# Nanobody mutations against tubulin-specific chaperone A

The target is tubulin-specific chaperone A from Trichonephila clavata.

Target sequence: MSKEILVVLNRKRGSVKTQLTRIKDFINNPDEKDKIKLELKMDTLKSLRIKLSDIRNEYYEVVTKESDLEPLELEILDLEDDCEDIQSSSMEKFAELSQLL

Starting nanobody, numbered sequentially: QVQLVESGGGVVQPGRSLRLSCAASGSVSSIHRMGWYRQAPGKQRELVASIRSEGGRTNYADSVKGRFTISRDNSKNTMYLQMNSLKPEDTAVYYCYARTGSFLDSPPGEIKDYWGQGTQVTVSS

The two are predicted to dock like this:
Amino acid sequence: MSKEILVVLNRKRGSVKTQLTRIKDFINNPDEKDKIKLELKMDTLKSLRIKLSDIRNEYYEVVTKESDLEPLELEILDLEDDCEDIQSSSMEKFAELSQLL
Amino acid sequence: QVQLVESGGGVVQPGRSLRLSCAASGSVSSIHRMGWYRQAPGKQRELVASIRSEGGRTNYADSVKGRFTISRDNSKNTMYLQMNSLKPEDTAVYYCYARTGSFLDSPPGEIKDYWGQGTQVTVSS
């Protein structure tokens, strides 16, 4: 198993976490009212979900010890669920901003 | 500081149903996610199903979608796995797990995983 591949995967997961945090902060900021920026964040969210799926599959290819894999699976599962929650909040904010003409 | 106790395993014929239970005690308000892993002899332990405490969002392995249903009874601090249309390939030891904290919102040191001892499910003629 290449240690270098695992380091890259862990860094990709950390980047997804950082980007999700930024999107969540944008959605929760009541002063942020730019509907075009919101649409771009929602598009970014879609790409992050694909990246998480790819990271999960690569973990299965490179991590052979089950006790090392299980924590990674649960971290990815948490991020995937966070994506679903953030998507729901973004749709609510999009509706609110669409009423402010 | 979370204790998990599984029950409901057994031997059943293919096509029948079982309901697994996992009773949680201790610091149950800190639980963010609960779920089930299973391990068949000679195979890797695999995630079967999970449920989030807030919002109740569920996740399932592809191999059990449409047959298994995870649920919680908050009044009893108990999680269930309803297993329908059981197949011989579902034969495994089933482990309850719980995770406190979330990766996005919690400091890394506050995320803890807890496991039950496991309950055997055997599906055979």

All structures and outcomes here are computed predictions, and none has been measured.

## R33L/R57Y

The binder's Arg33 (CDR1) forms salt bridges with target Asp78 and Asp81 and touches Leu77. Its Arg57 (CDR2) pairs with target Asp85 and lies against Asp81 and Glu84. Replacing them with leucine and tyrosine gives a large predicted regression from the starting design. No reliable pose emerges, plausibly because positive charge is withdrawn from an acidic helix.

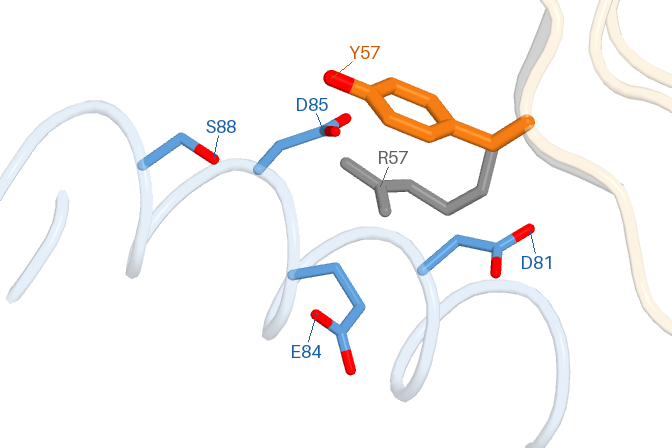
R57Y, overlaid on the earlier pose, near target Asp81, Glu84 and Asp85, with the old side chain gray, the new orange and target residues blue. These views use one predicted model apiece and draw its polar contacts as dashes; the description keeps to bonds found in a majority of the models.

## R52Q

Arg52 in CDR2 forms salt bridges with target Asp82 and Asp85 and hydrogen-bonds to the Asp81 backbone. The model suggests that glutamine here loosens binding. The mutant's placement is uncertain; a shorter, neutral side chain probably cannot hold this cluster of carboxylates.

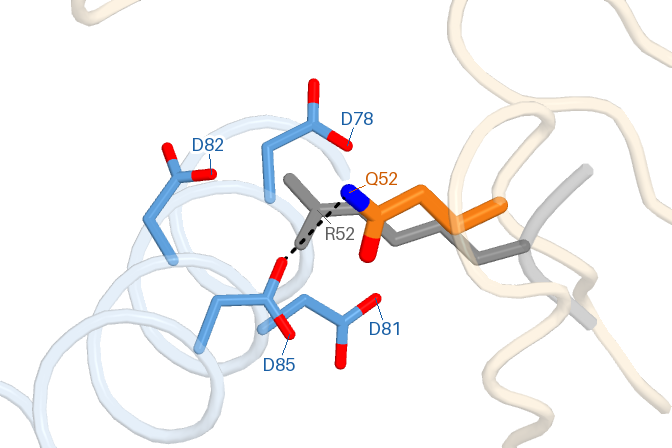
R52Q beside target Asp78, Asp81, Asp82 and Asp85.

## Y97R/S102N

In CDR3, Tyr97 rests against target Leu74, and Ser102 grazes target Asp78. For Y97R/S102N, predicted binding is much lower, and the pose is unresolved. Arginine may be a poor partner for the nonpolar leucine, although the asparagine could also be responsible.

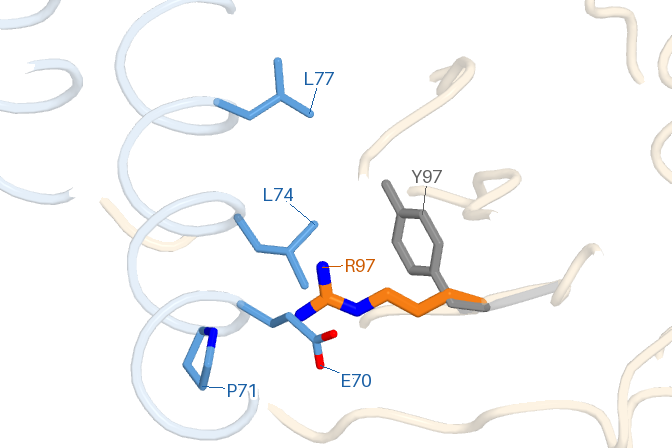
Y97R, overlaid on the earlier pose, near target Glu70, Pro71, Leu74 and Leu77.

## R33N

This mutation alone changes the binder's Arg33, the partner of target Leu77, Asp78 and Asp81. Judged against the working design, still the starting sequence, the mutant's predicted hold is far looser. It has no dependable pose, which suggests that the aspartates need arginine's charge or reach.

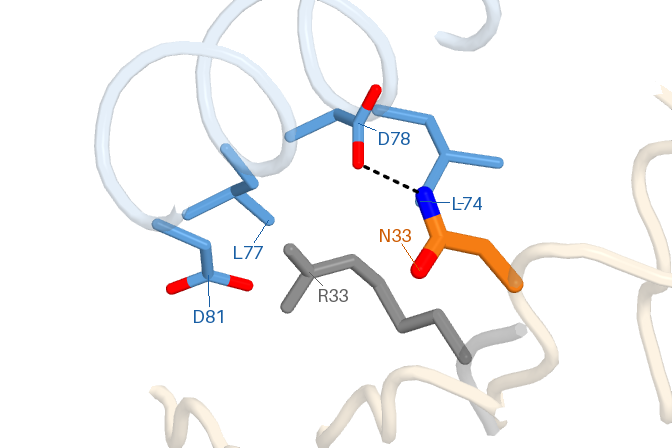
R33N near target Leu77, Asp78 and Asp81.

## S50V

Ser50 in CDR2 only brushes target Leu77. Valine here makes the nanobody a much poorer binder in the prediction, with no settled pose. The slight original contact does not explain this, though a branched side chain might crowd its neighbors.

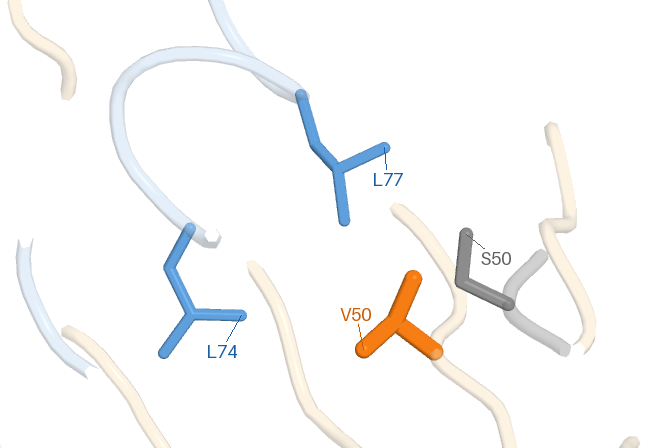
S50V near target Leu74 and Leu77.

## N59H/R99Y

Asn59 in CDR2 touches target Leu77 and hydrogen-bonds to Asp81. Arg99 in CDR3 touches target Leu74 and pairs with Asp78. N59H/R99Y is a predicted improvement and becomes the working design.

His59 keeps the asparagine's contacts and also lies against target Asp81, while Tyr99 hydrogen-bonds to target Asp78. The binder's Tyr37 loses its bond to target Glu73, and its Phe103 stops packing against target Lys17 and Leu79. Rings with polar groups may suit this mixed surface, but neither mutation can be credited alone.

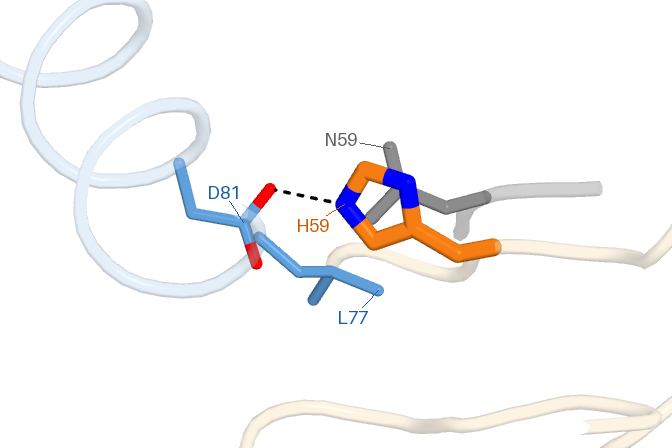
N59H beside target Leu77 and Asp81.

## F103D/L104I

In CDR3, Phe103 lies against target Glu75 and Asp78, and Leu104 against target Lys17, Leu20, Leu79 and Asp82. The model suggests that F103D/L104I greatly loosens binding. No trustworthy complex results. The new aspartate may be repelled by the target's acids, and isoleucine's different branching may fit poorly.

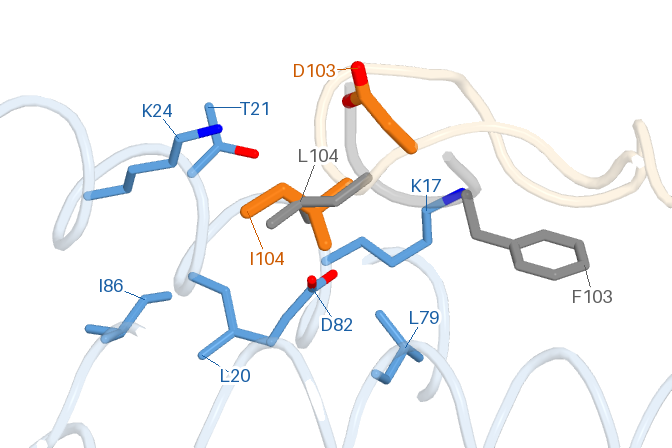
F103D/L104I near target Lys17, Leu20, Leu79 and Asp82.

## I111Y

Ile111 in CDR3 has no persistent target contact. With tyrosine here, predicted binding is lower. The ring skims target Pro71 and Glu75, and the binder's Tyr37 regains its bond to target Glu73, so the contacts do not explain the decline.

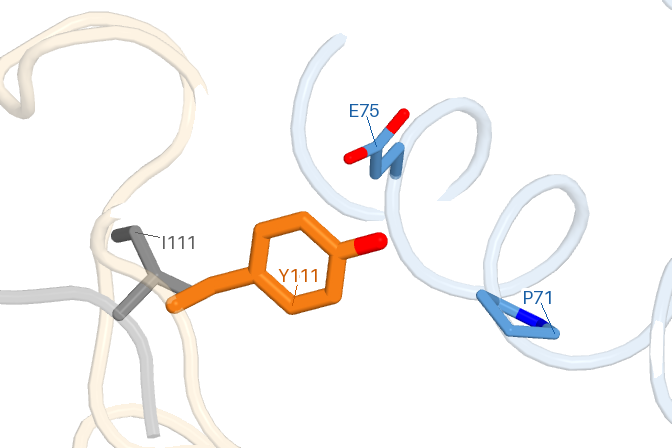
I111Y near target Pro71 and Glu75.

## R52N/D105Y

In the working design, Arg52 forms salt bridges with target Asp78, Asp82 and Asp85, and Asp105 in CDR3 pairs with target Lys24. The R52N/D105Y mutant's predicted hold is far looser, and its pose is uncertain. Each mutation removes a complementary charge, so either could contribute.

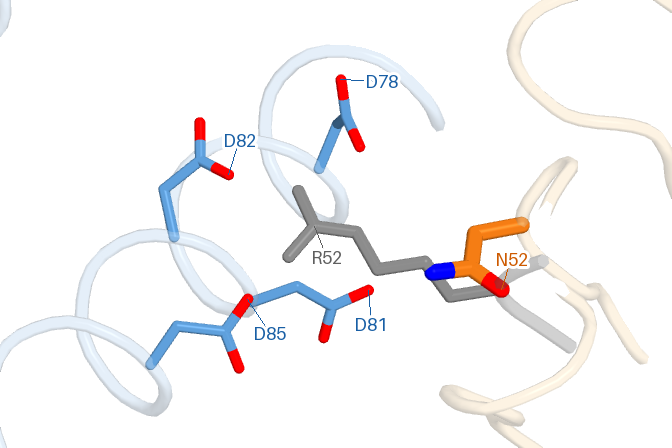
R52N near target Asp78, Asp81, Asp82 and Asp85.

## R52K

Besides its salt bridges, the binder's Arg52 hydrogen-bonds to the target's Asp78 backbone and leans on Asp81. Lysine makes the nanobody a poorer predicted binder than the working design.

Lys52 still pairs with target Asp82 and Asp85 but loses Asp78 and Asp81, although the binder's Arg57 gains a salt bridge to the latter. Charge alone seems insufficient: arginine's broad guanidinium group can engage more partners at once.

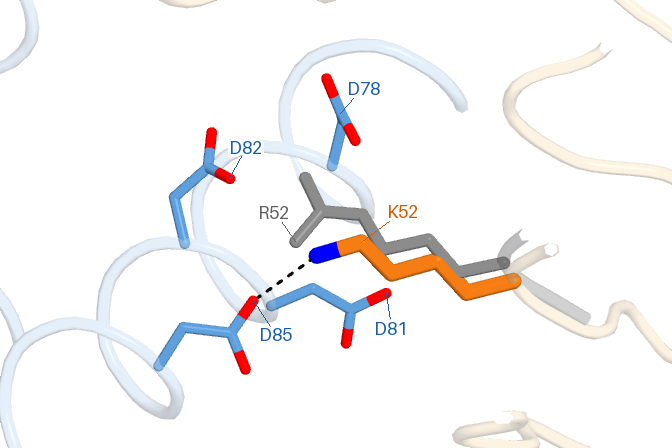
R52K beside target Asp78, Asp81, Asp82 and Asp85.

## R57K/Y99R

The binder's Arg57 contacts target Asp81, Glu84 and Asp85, and its Tyr99 hydrogen-bonds to target Asp78. R57K/Y99R brings essentially no predicted change and is not retained.

Lys57 pairs with target Glu84 and Asp85, while Arg99 touches target Leu74. Framework residues gain contacts with target Glu66, Glu70 and Glu73, but the binder's Arg52 loses its salt bridges to target Asp78 and Asp82. These changes may offset each other.

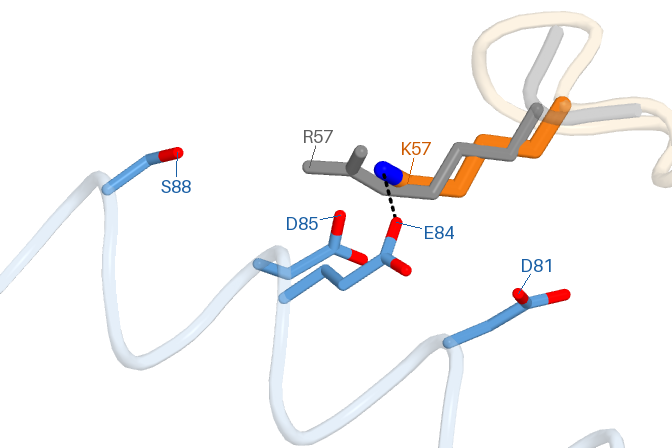
R57K near target Asp81, Glu84 and Asp85.

## R52N/H59Y

The binder's Arg52 spans the target's aspartate cluster, and its His59 contacts target Leu77 and Asp81. The model suggests that R52N/H59Y loosens binding sharply, leaving no credible pose. This fits the other losses at position 52, though the bulkier Tyr59 may add to the effect.

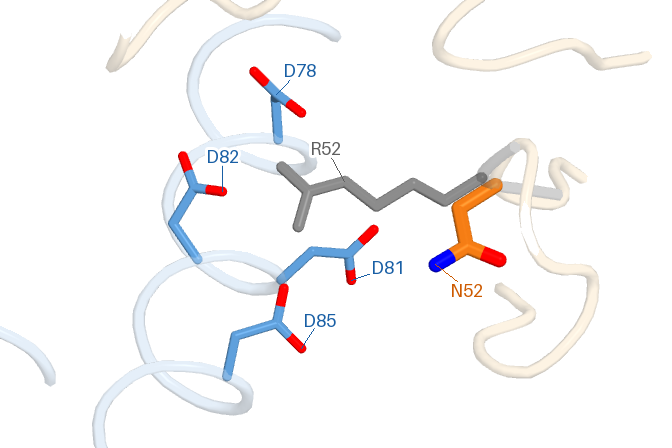
R52N beside target Asp78, Asp81, Asp82 and Asp85.

## R57H

The binder's Arg57 pairs with target Asp85 and lies along Asp81 and Glu84. For R57H, predicted binding is higher, and the mutation joins the working design.

His57 rests against the same acids and hydrogen-bonds to target Glu84 and Asp85. The binder's Arg52 gains a salt bridge to target Asp81, while its Arg33 loses touch with target Leu77. A compact, hydrogen-bonding ring appears to fit here without needing a permanent charge.

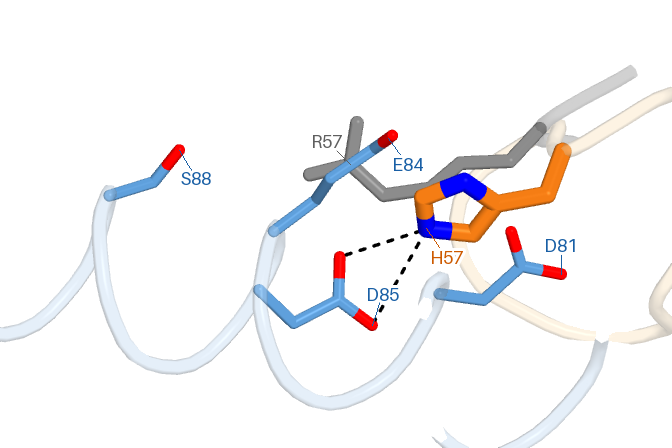
R57H beside target Asp81, Glu84 and Asp85.

## S106G/I111Y

Neither Ser106 nor Ile111 in CDR3 contacts the target consistently. Against the working design, the S106G/I111Y mutant's predicted hold is looser.

Gly106 makes no steady contact, Tyr111 meets target Pro71, and other binder residues gain contacts with target Glu70, Glu73 and Leu77. These additions do not explain the loss; Tyr111 may be unfavorable for the loop's shape.

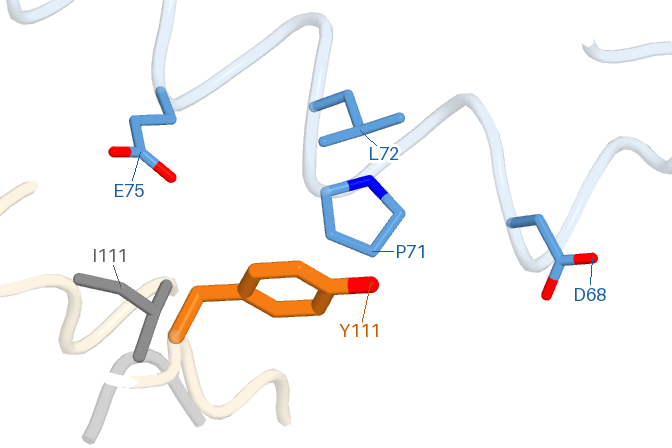
I111Y, with the old binder overlaid on the new pose, near target Pro71 and Glu75.

## R33K/H57N

The binder's Arg33 pairs with target Asp78 and Asp81, and its His57 hydrogen-bonds to target Glu84 and Asp85. R33K/H57N gives a much poorer predicted binder that the model cannot place reliably. Lysine keeps the charge and asparagine the polarity, so shape may matter at one or both positions.

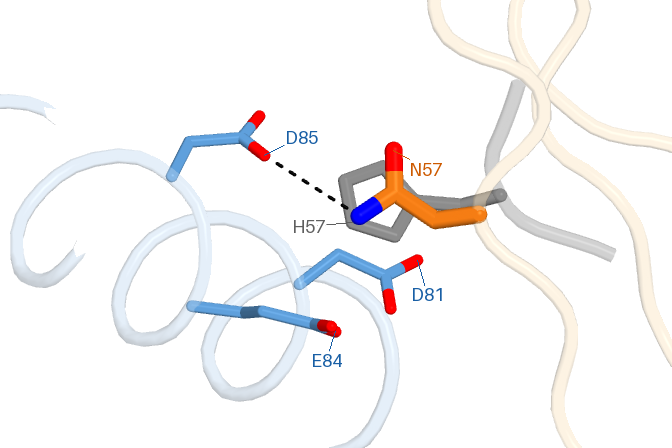
H57N near target Asp81, Glu84 and Asp85.

## K112Q

Lys112 in CDR3 has no lasting target contact. K112Q brings no appreciable predicted change and is not kept. Glutamine also stays clear of the target, although the binder's Arg33 recovers its contact with target Leu77. This charge probably lies too far away to matter.

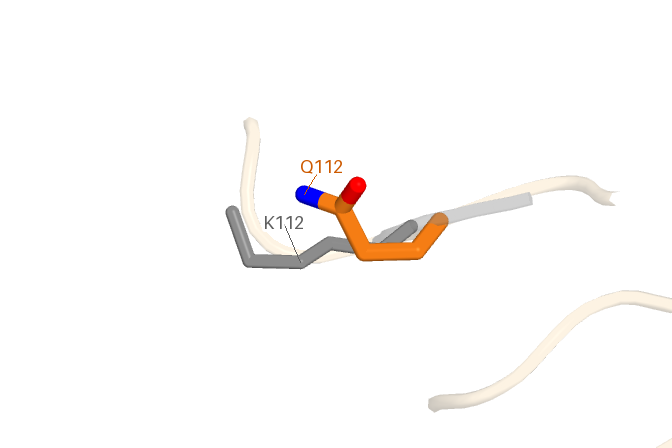
K112Q, with no target residue close enough to draw.

## Y97F/D113L

In CDR3, Tyr97 touches target Leu74, while Asp113 has no steady contact. The model suggests that Y97F/D113L tightens binding, and both mutations enter the working design.

Phe97, Leu113 and framework Tyr37 all meet target Leu74. Tyr37 also bonds to target Glu73, and the binder's Arg45 makes a backbone hydrogen bond with target Glu66. Enclosing the leucine and removing a negative charge near an acidic surface could both help, but the mutations are not tested separately.

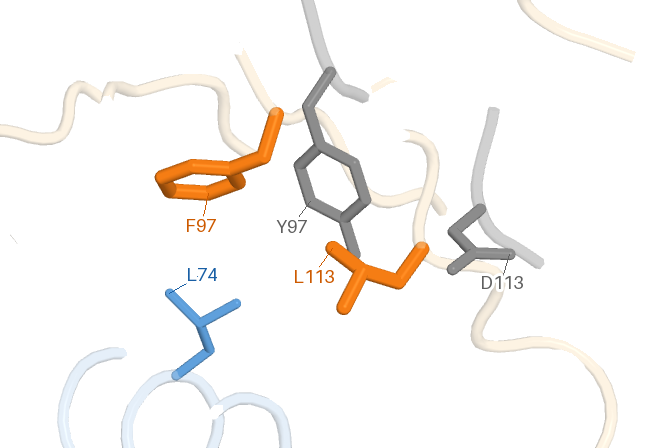
Y97F/D113L beside target Leu74.

## V28T

Val28 in CDR1 makes no regular target contact. For V28T, predicted binding is about steady, and the working design keeps valine. The similarly sized threonine likewise misses the target, which probably explains the neutral result.

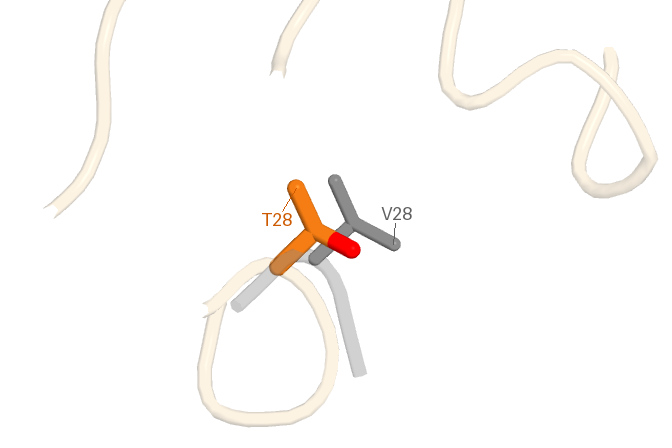
V28T, with no target residue near enough to draw.

## Y99F

The binder's Tyr99 touches target Leu74 and hydrogen-bonds to Asp78. The Y99F mutant's predicted hold is neither firmer nor looser, and tyrosine stays.

Phe99 lies against both target residues without the hydrogen bond, and the binder's Phe103 loses its backbone bonds with target Lys17 and Asp78. The hydroxyl therefore appears dispensable.

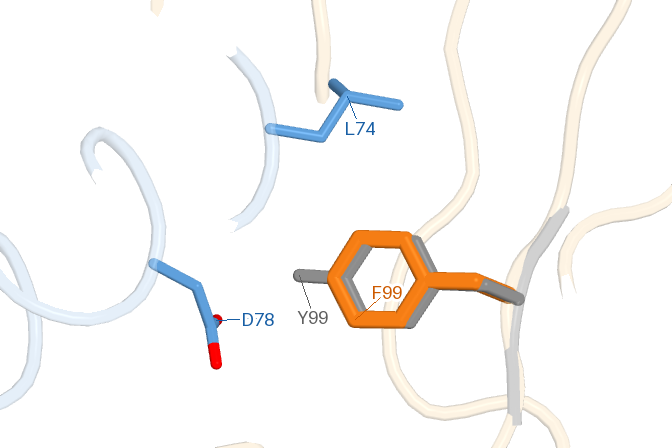
Y99F beside target Leu74 and Asp78.

## The final design and what the target favors

The best design carries R57H/N59H/Y97F/R99Y/D113L. It is predicted to bind far better than the start, with a confidently modeled interface.

Final sequence: QVQLVESGGGVVQPGRSLRLSCAASGSVSSIHRMGWYRQAPGKQRELVASIRSEGGHTHYADSVKGRFTISRDNSKNTMYLQMNSLKPEDTAVYYCFAYTGSFLDSPPGEIKLYWGQGTQVTVSS

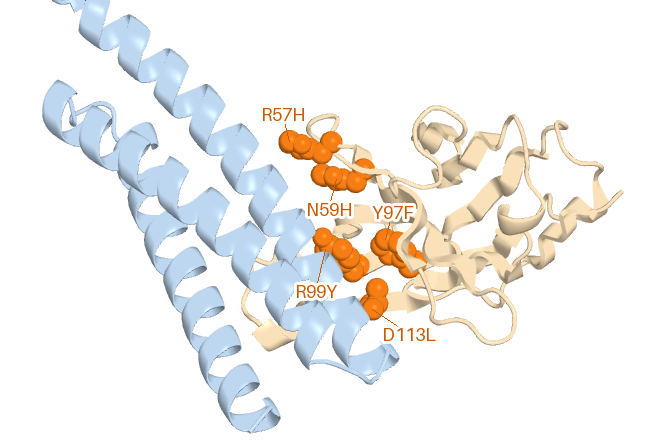
The final complex, with the target pale blue, the binder pale orange and the changed side chains as orange spheres.

The predictions favor arginine at binder positions 33 and 52, facing the target's Asp78, Asp81, Asp82 and Asp85. Every mutant altering either arginine fares worse, including those with lysine. Nearby, histidine is preferred to arginine at binder position 57, against target Glu84 and Asp85. Histidine at binder position 59 covers target Leu77 and Asp81, though its benefit is not isolated.

Around target Leu74, the predictions favor nonpolar side chains: the binder's Phe97 and Leu113, with tyrosine or phenylalanine at 99. In CDR3, Phe103 and Leu104 contact the target around Lys17 and Glu75 to Asp82, and Asp105 pairs with target Lys24. These appear worth keeping, though they are changed only in double mutants. Framework Tyr37, Gln44, Arg45 and Trp115 cover the target's Glu66 to Leu74 stretch.

The predictions argue against valine at binder position 50, tyrosine at 111 and, less certainly, arginine at 97 or aspartate at 103. The mild substitutions at 28 and 112, away from the interface, make little difference.